Successive changes to a minibinder for an AlkB family dioxygenase

The target is an alpha-ketoglutarate-dependent dioxygenase of the AlkB family from Endozoicomonas.

Target sequence: MFLPINVKPELLELEDAEILLWPQIVSEFDADQLYHDLYASLPWQQDTISLYGKTHNVPRLQVWMGDPGRHYQYSGIHLKSTPWHSAVQQIRRHIEKLSHHRFNSVLINLYRDGQDSNGWHSDDETELGEHPVIASFSLGATRRFRLRHKRRKDLRPYSIDLSSGSLMIMAGNTQHCWHHCLTKTTRAVQPRINLTSTLEFPKHNSSTTIE

Starting minibinder: GRRRRDDDNSYAGRLRRAYEDLESSAEALEAQLRAFIARAAAYFKNMAKAIAEAKKAGNKEAYKRNAETYPRYKRRAAKEIRSLRRQIAERRRR

This is the structural model for those sequences.
Amino acid sequence: MFLPINVKPELLELEDAEILLWPQIVSEFDADQLYHDLYASLPWQQDTISLYGKTHNVPRLQVWMGDPGRHYQYSGIHLKSTPWHSAVQQIRRHIEKLSHHRFNSVLINLYRDGQDSNGWHSDDETELGEHPVIASFSLGATRRFRLRHKRRKDLRPYSIDLSSGSLMIMAGNTQHCWHHCLTKTTRAVQPRINLTSTLEFPKHNSSTTIE
Amino acid sequence: GRRRRDDDNSYAGRLRRAYEDLESSAEALEAQLRAFIARAAAYFKNMAKAIAEAKKAGNKEAYKRNAETYPRYKRRAAKEIRSLRRQIAERRRR
Repeated sequence: MFLPINVKPELLELEDAEILLWPQIVSEFDADQLYHDLYASLPWQQDTISLYGKTHNVPRLQVWMGDPGRHYQYSGIHLKSTPWHSAVQQIRRHIEKLSHHRFNSVLINLYRDGQDSNGWHSDDETELGEHPVIASFSLGATRRFRLRHKRRKDLRPYSIDLSSGSLMIMAGNTQHCWHHCLTKTTRAVQPRINLTSTLEFPKHNSSTTIE
Repeated sequence: GRRRRDDDNSYAGRLRRAYEDLESSAEALEAQLRAFIARAAAYFKNMAKAIAEAKKAGNKEAYKRNAETYPRYKRRAAKEIRSLRRQIAERRRR
């Protein structure tokens, strides 16, 4: 169990983006306990991707949780659903209160050291809707998160250090206009756990085969 | 139109309006402090028991791990208690 901290977010002044930061949504005490609990209890897996017929290890470990009928299938990766962890559900409820937004799935990433990373991408899959609201909750080591505009060369890249217990929300046109990444570092760092929560909409082709 | 209406219905704009004038009362903060103290006390009771058990069993690895963790968490709990007490005091002066 943890004690939620209710604070106002900070809005980043970034063109073509809506990004909100809460520096701390749980105490340092609870963030450390959540980190160790999740690190020890989650069924971490390293997945692979296929690129031009070659198999590559994803440079991080992952666990995915979703409500019934939700699926994770992005970039050629298919993750098995893990039953919701009670602590993750508590974090989800707190994030929903702070963000005034519902979530039905979470991708949990473990960056084991400075060589684990996440390359430049956007969370713009059709299942996330036209204006995705992405909630990113961080535990463990502080790691550098970077943003760069897809088209505007006059806009400088932006960097955010995401610390333990922090919440970042990306909303509006952010996923359509910006790429983001989690950069490698040569510094000796402890592991980082990130919980990326989303609202997945049902992908229905109406039943078109038999009528 | 002539009126600038960008961001009126943006997610950030709606959320900012929801946070307008929101502030926890001294009473709410006191409840948070009591709950935190109780949970931290339970955690440290279990840690102290684990340290004692590791020492009796001669389990040097478990003893070292728990003994190194305990003071770090004590400092963090004390920091949170001080923070909540300062916020409560500030609310009561208003």

All structures and binding effects described here are computed predictions, and nothing has been measured.

Step 1 changes the binder's leucine 15 to isoleucine, phenylalanine 36 to histidine and alanine 40 to leucine. If these changes are made, the binder is predicted to bind about equally well. In helix 1, Ile15 keeps the leucine's contacts with target Trp22, Ser99 and His100 and adds Leu20. In helix 2, His36 holds target Leu3 but lets go of Phe29, while Leu40 settles against that ring, which the alanine only grazed. One nonpolar contact may be making up for the other. The starting design remains the template, the best design so far, on which the next change is made.

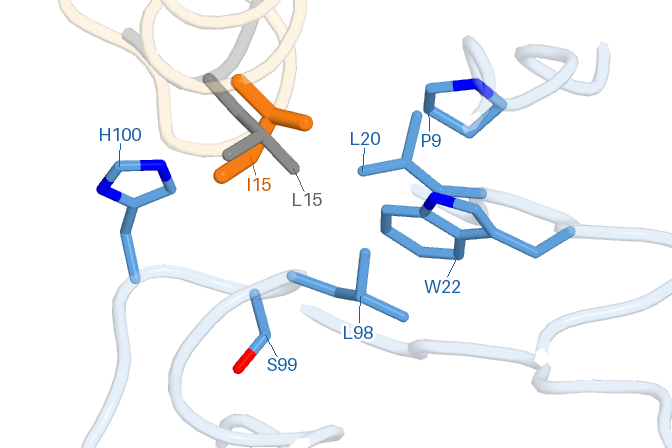
Leucine 15 to isoleucine near target Leu20, Trp22, Ser99 and His100, with the old side chain in gray, the new one in orange and target residues in blue. The close-ups each come from a single predicted structure, whose polar contacts are dashed; a bond that most other predictions lack is treated as absent in the text.

Step 2 changes arginine 16 to valine, and the predicted consequence for complex formation is a gain. The arginine, in helix 1, has no lasting contact with the target, whereas the valine brushes target Leu11 and Leu20. A small nonpolar group plausibly suits these leucines better than a long charged one, though the contact is light. This design becomes the template.

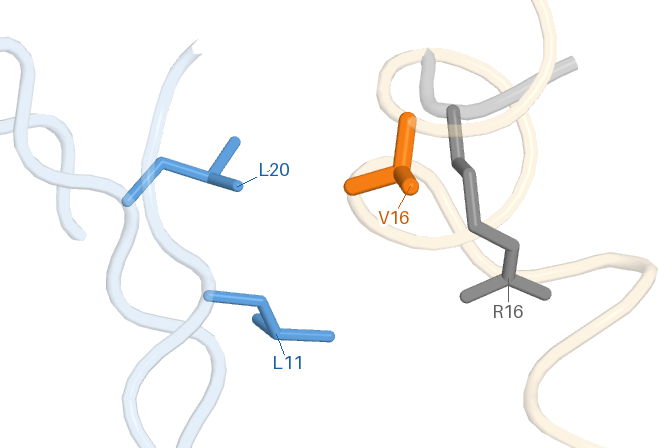
Arginine 16 to valine beside target Leu11 and Leu20.

Step 3 changes lysine 79 to histidine. Were the binder to take this on, the expected result would be a loss of binding. From helix 3, the lysine lies along target Glu28 and forms a salt bridge with it. Histidine is shorter and mostly uncharged at neutral pH, and it finds no steady partner, so the missing charge pair is the likely cost. Lys79 stays.

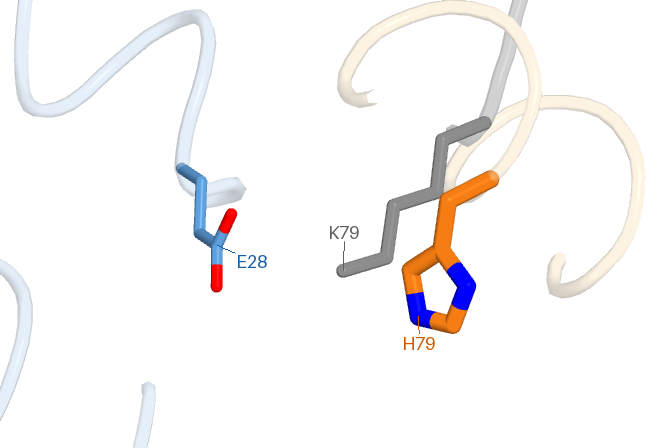
Lysine 79 to histidine beside target Glu28.

Step 4 changes leucine 15 to valine and tyrosine 73 to glutamate. With both made, the binder is predicted to bind better. Val15 still meets target Leu20, Trp22 and Ser99 but gives up His100, which the binder's Ala18 now touches. In helix 3, Glu73 keeps the tyrosine's contacts with target Phe29 and Asp32, loses Gln33, and brings a negative charge close to that of Asp32. The contacts do not readily explain the gain, and neither change can be credited alone. Both enter the template.

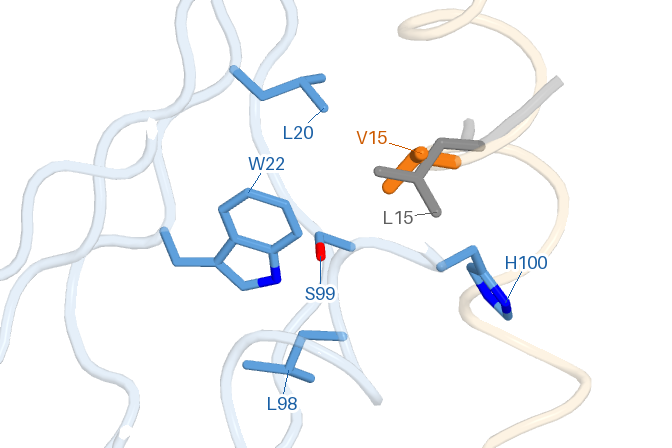
Leucine 15 to valine among target Leu20, Trp22, Ser99 and His100.

Step 5 changes tyrosine 11 to valine and phenylalanine 36 to isoleucine. The modelled effect on complex formation is a large loss. In helix 1, Val11 keeps the backbone hydrogen bond to target Glu18 and the contacts with Val133 and Ala171, but has no hydroxyl to bond with the backbone of Ser99. Ile36 loses the phenylalanine's hold on target Leu3 and Phe29. The binder shifts, and its Arg39 parts from target Asp30. The smaller side chains probably lack the reach of the rings, though their shares of the loss are unknown. The template is unchanged.

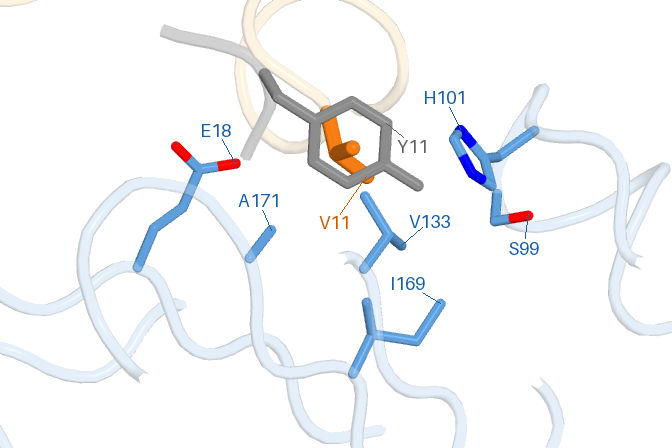
Tyrosine 11 to valine near target Glu18, Ser99, Val133 and Ala171.

Step 6 changes serine 10 to lysine, tyrosine 11 to leucine and phenylalanine 36 to alanine. Were the binder to adopt them, predicted binding would be far weaker. The model cannot place it on the target with any confidence, so there are no new contacts to read. Ser10, in the loop before helix 1, only skims target Glu18 in the template. The removal of the same two rings as in step 5 is the likelier cause, although the lysine may contribute. All three changes are dropped.

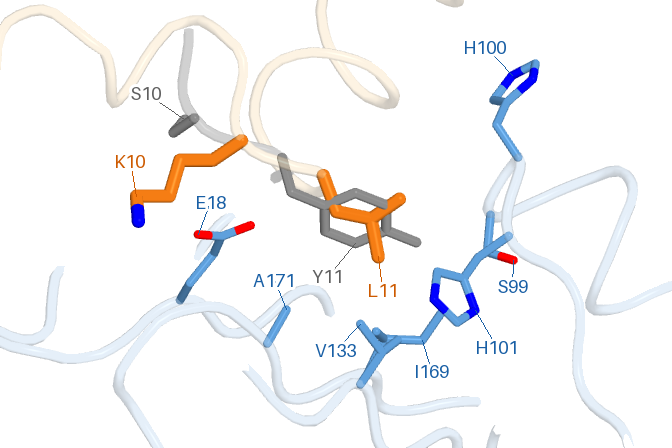
Tyrosine 11 to leucine and serine 10 to lysine, with target Glu18, Ser99, Val133 and Ala171.

Step 7 changes alanine 12 to aspartate and glutamate 73 to serine. If both are made, the binder is expected to bind worse. Ala12 fits against target Glu18 and Leu20, with a backbone hydrogen bond to Glu18. Asp12 loses all of this and touches Leu11 instead, perhaps because an acid sits poorly between a glutamate and a leucine. Ser73 keeps target Phe29 and leaves Asp32, but any relief of repulsion there is not enough to rescue the pair. Neither change is kept.

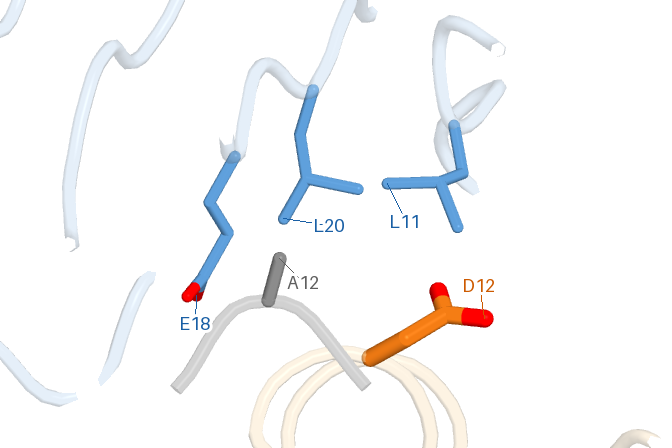
Alanine 12 to aspartate near target Leu11, Glu18 and Leu20.

Step 8 changes glutamate 80 to histidine, with a gain as the computed consequence for complex formation. In helix 3, the glutamate touches target Leu3 and Ser27, while the histidine keeps Ser27 and trades Leu3 for Ile5. The binder's Arg39 also gains a hydrogen bond to the backbone of target Met1. A largely neutral ring may suit this nonpolar stretch better than a carboxylate does. His80 joins the template.

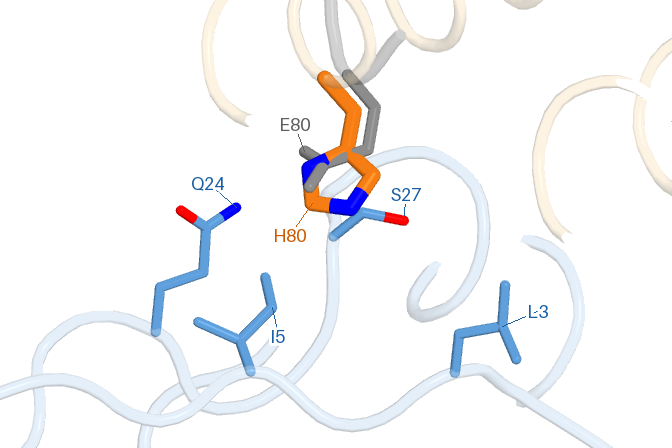
Glutamate 80 to histidine near target Leu3, Ile5 and Ser27.

Step 9 changes aspartate 7 to glutamate, tyrosine 19 to alanine and leucine 22 to tyrosine. Were these adopted, the predicted result would be a large loss of binding. Loop position 7 stays clear of the target either way. Tyr19, in helix 1, spreads over target Val7, Lys8 and Pro9, of which alanine reaches only Lys8. In the following loop, Tyr22 touches target Asn6 but loses the leucine's backbone hydrogen bond to it, along with the contacts to Lys97 and Leu98. Either loss could matter, and the template stands.

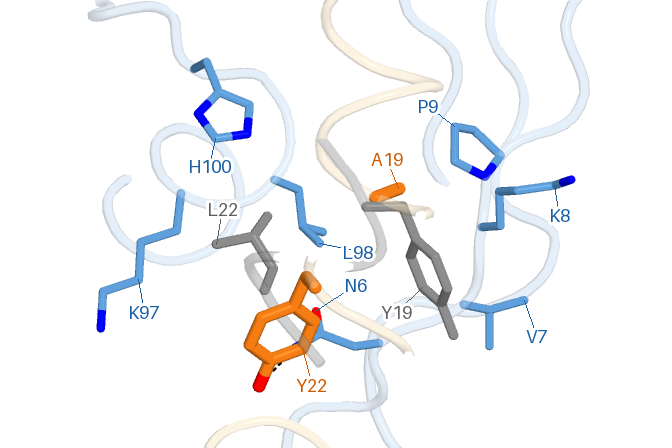
Leucine 22 to tyrosine and tyrosine 19 to alanine, with target Asn6 to Pro9, Lys97 and Leu98.

Step 10 changes alanine 77 to valine. If this is done, the binder is predicted to bind far worse. The alanine, in helix 3, sits directly against target Phe29. The valine loses that contact and only grazes Leu3 and Ile5, and the binder shifts enough to break the distant bond between its Leu22 and target Asn6. There seems to be room for a methyl group here but not for a branched side chain. Ala77 stays.

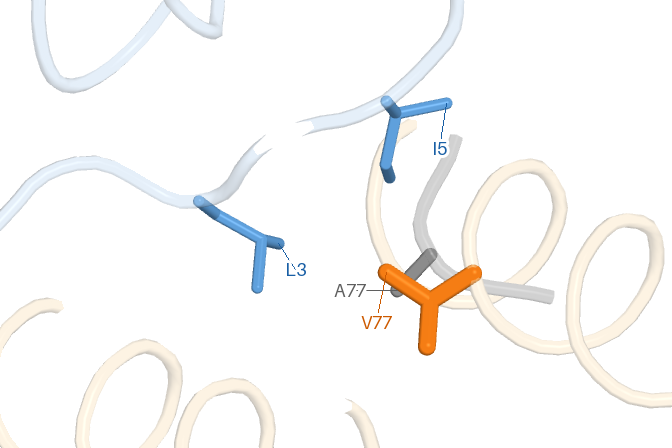
Alanine 77 to valine near target Leu3 and Ile5, with the old binder superposed on the new pose.

Step 11 changes glutamate 23 to serine, arginine 39 to glutamine and tyrosine 43 to arginine. Their predicted effect on complex formation is a large loss. Loop position 23 has no stable contact before or after. In helix 2, Gln39 touches target Pro4 but gives up the arginine's salt bridge with Asp30, its bond to the Met1 backbone and its contact with Leu3. Arg43 takes over the salt bridge and, like the tyrosine, meets target Phe29, but it loses Gln33 and the binder moves. Supplying the charge from another position apparently does not replace the original arrangement. The changes are discarded.

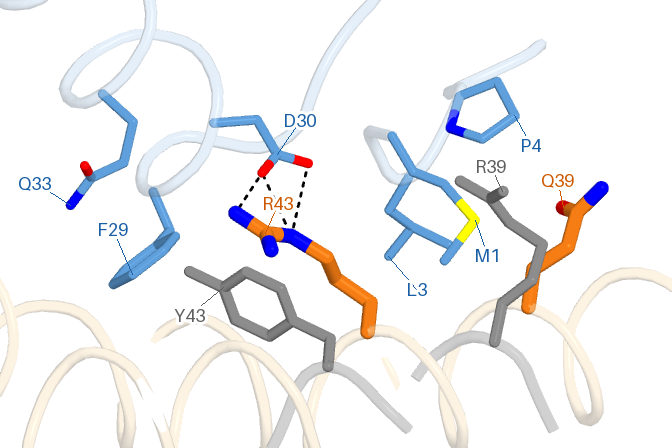
Tyrosine 43 to arginine and arginine 39 to glutamine around target Met1, Leu3, Phe29 and Asp30, with the old binder superposed on the new pose.

Step 12 changes arginine 4 to serine, leucine 22 to tyrosine and arginine 76 to lysine. Were the binder to take these on, the modelled result would be an improvement in binding. Loop position 4 remains out of contact, and Tyr22 only brushes target Asn6, giving up the leucine's other contacts. In helix 3, Lys76 preserves the salt bridge with target Asp32 and the contacts with Glu28 and Phe29. A new salt bridge links binder Glu20 to target Lys8, though the source of the gain is unclear. Since Tyr22 is tolerated here, suspicion for step 9 falls on Ala19. This design is the new template.

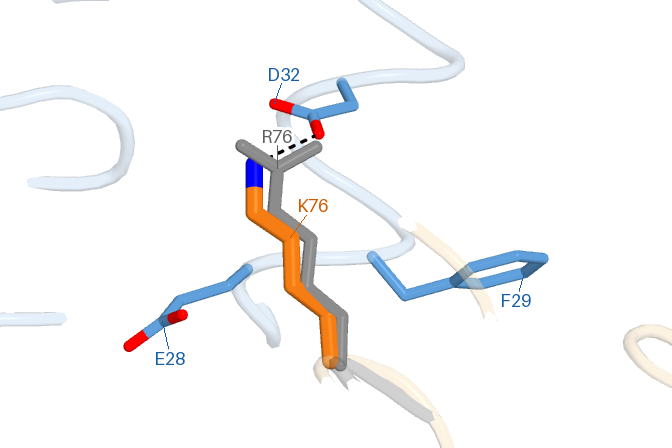
Arginine 76 to lysine beside target Glu28, Phe29 and Asp32.

Step 13 changes tyrosine 19 to aspartate. With this change, the binder is expected to bind far worse. The tyrosine covers the target loop from Asn6 to Pro9. The aspartate loses that whole stretch, and the binder adopts a different pose in which Asp19 just reaches target Arg151. Together with step 9, this suggests that the broad ring helps seat the binder in a way a short side chain cannot. Tyr19 stays.

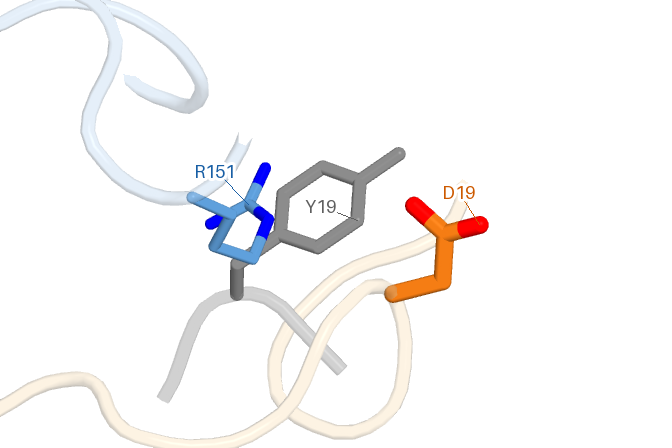
Tyrosine 19 to aspartate with target Arg151, the old binder superposed on the new pose.

Step 14 changes glutamate 73 to histidine, and the computed consequence for complex formation is a loss. The histidine keeps the contacts with target Phe29 and Asp32, removes the like-charge pairing, and forms hydrogen bonds to Asp32 and Gln33. Binder Arg72 also gains a salt bridge with target Asp32. All of this looks favorable, so the contacts do not account for the result. The template keeps Glu73.

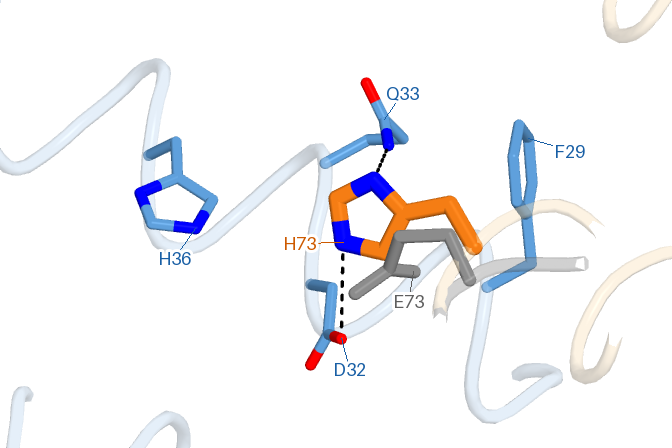
Glutamate 73 to histidine near target Phe29, Asp32 and Gln33.

Step 15 changes valine 16 to isoleucine. Were this made, the predicted result would be a large loss of binding. The valine lightly touches target Lys8, Pro9, Leu11 and Leu20, while the isoleucine presses more firmly on the two leucines. Elsewhere, binder Phe44 and Glu73 lose target Phe29, and binder Lys76 loses target Glu28. The extra bulk may improve the local fit at the expense of the other helices. Val16 stays.

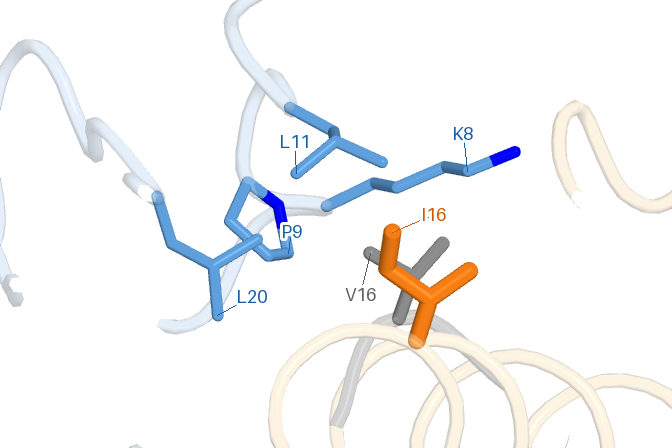
Valine 16 to isoleucine among target Lys8, Pro9, Leu11 and Leu20.

Step 16 changes glutamate 23 to tyrosine. If this is made, the binder is predicted to bind about equally well. The glutamate skims target Asn6, and the tyrosine skims Pro4 instead. Binder Glu20 exchanges its salt bridge with target Lys8 for a backbone hydrogen bond to Asn6. This loop position seems too peripheral to matter much, and the template is left as it is.

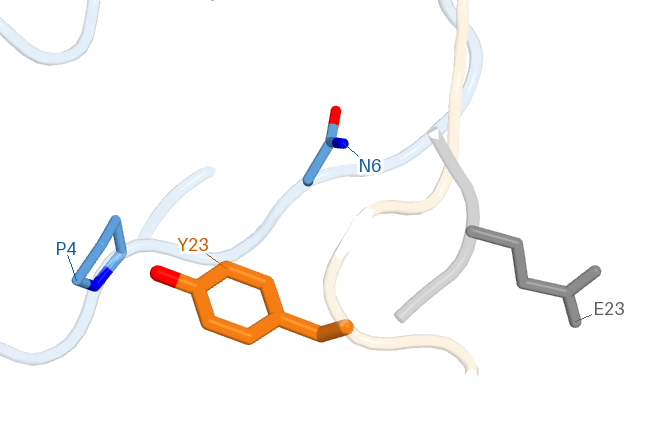
Glutamate 23 to tyrosine near target Pro4 and Asn6, with the old binder superposed on the new pose.

Step 17 changes tyrosine 22 to histidine, alanine 40 to valine and glutamate 73 to glutamine. The predicted consequence for complex formation is a gain. His22 drops the tyrosine's faint contact with target Asn6, and Val40 offers Phe29 a larger nonpolar surface than alanine does. Gln73 keeps the glutamate's shape and contacts, sheds the charge beside target Asp32, and hydrogen-bonds to the Phe29 backbone. Binder Phe36 now meets target Leu3 and Ser27, and binder Arg72 pairs with target Asp32. A better fit around Phe29 is a plausible cause, but no single change is isolated. All three are carried forward.

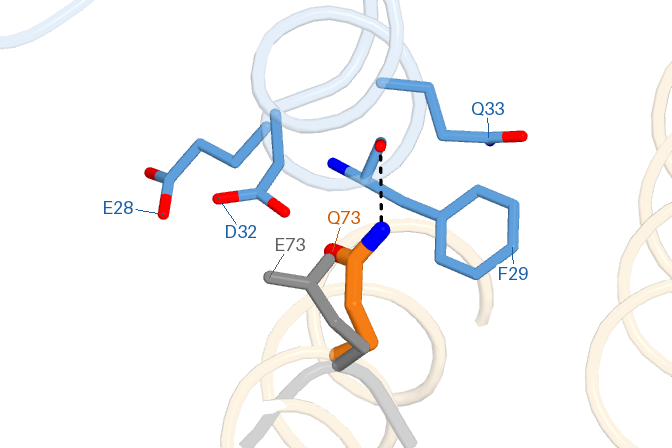
Glutamate 73 to glutamine near target Glu28, Phe29, Asp32 and Gln33.

The design from step 17 is the best overall, with a confidently modelled interface and far better predicted binding than the start.

Final minibinder: GRRSRDDDNSYAGRVVRAYEDHESSAEALEAQLRAFIARVAAYFKNMAKAIAEAKKAGNKEAYKRNAETYPRQKRKAAKHIRSLRRQIAERRRR

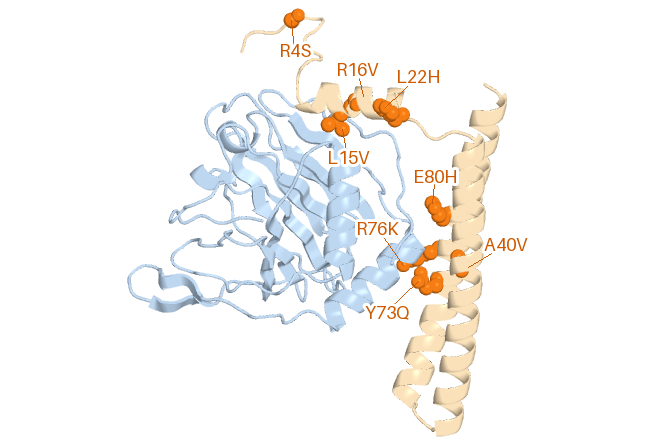
The final complex, with the target in pale blue, the binder in pale orange and the side chains that differ from the start as orange spheres.

The predictions favor a binder that holds two patches of this target. At the first, helix 1 supplies an aromatic ring at each end: Tyr11 bonds to the backbone of target Ser99 and lies against Val133 and Ala171, and Tyr19 covers target Asn6 to Pro9. Between them, compact nonpolar residues, Ala12, Val15 and Val16, face the area around target Leu20 and Trp22. Aspartate at 19 and isoleucine at 16 are each strongly disfavored, and an acid at 12 is suspect. Loop positions 22 and 23 appear more forgiving.

At the second patch, the models favor surrounding target Phe29 with the binder's aromatic Phe36, Tyr43 and Phe44 and its small Val40 and Ala77, with position 77 kept as alanine. The nearby acids call for positive partners: binder Lys79 for target Glu28, Arg39 for Asp30, and Arg72 and Lys76 for Asp32. Histidine is preferred to glutamate at 80, while position 73 carries glutamine in the best design and fares worse with histidine than with glutamate. The predictions argue against shrinking the anchoring rings, giving up the salt bridges of Lys79 and Arg39, or adding bulk where a small side chain already fits.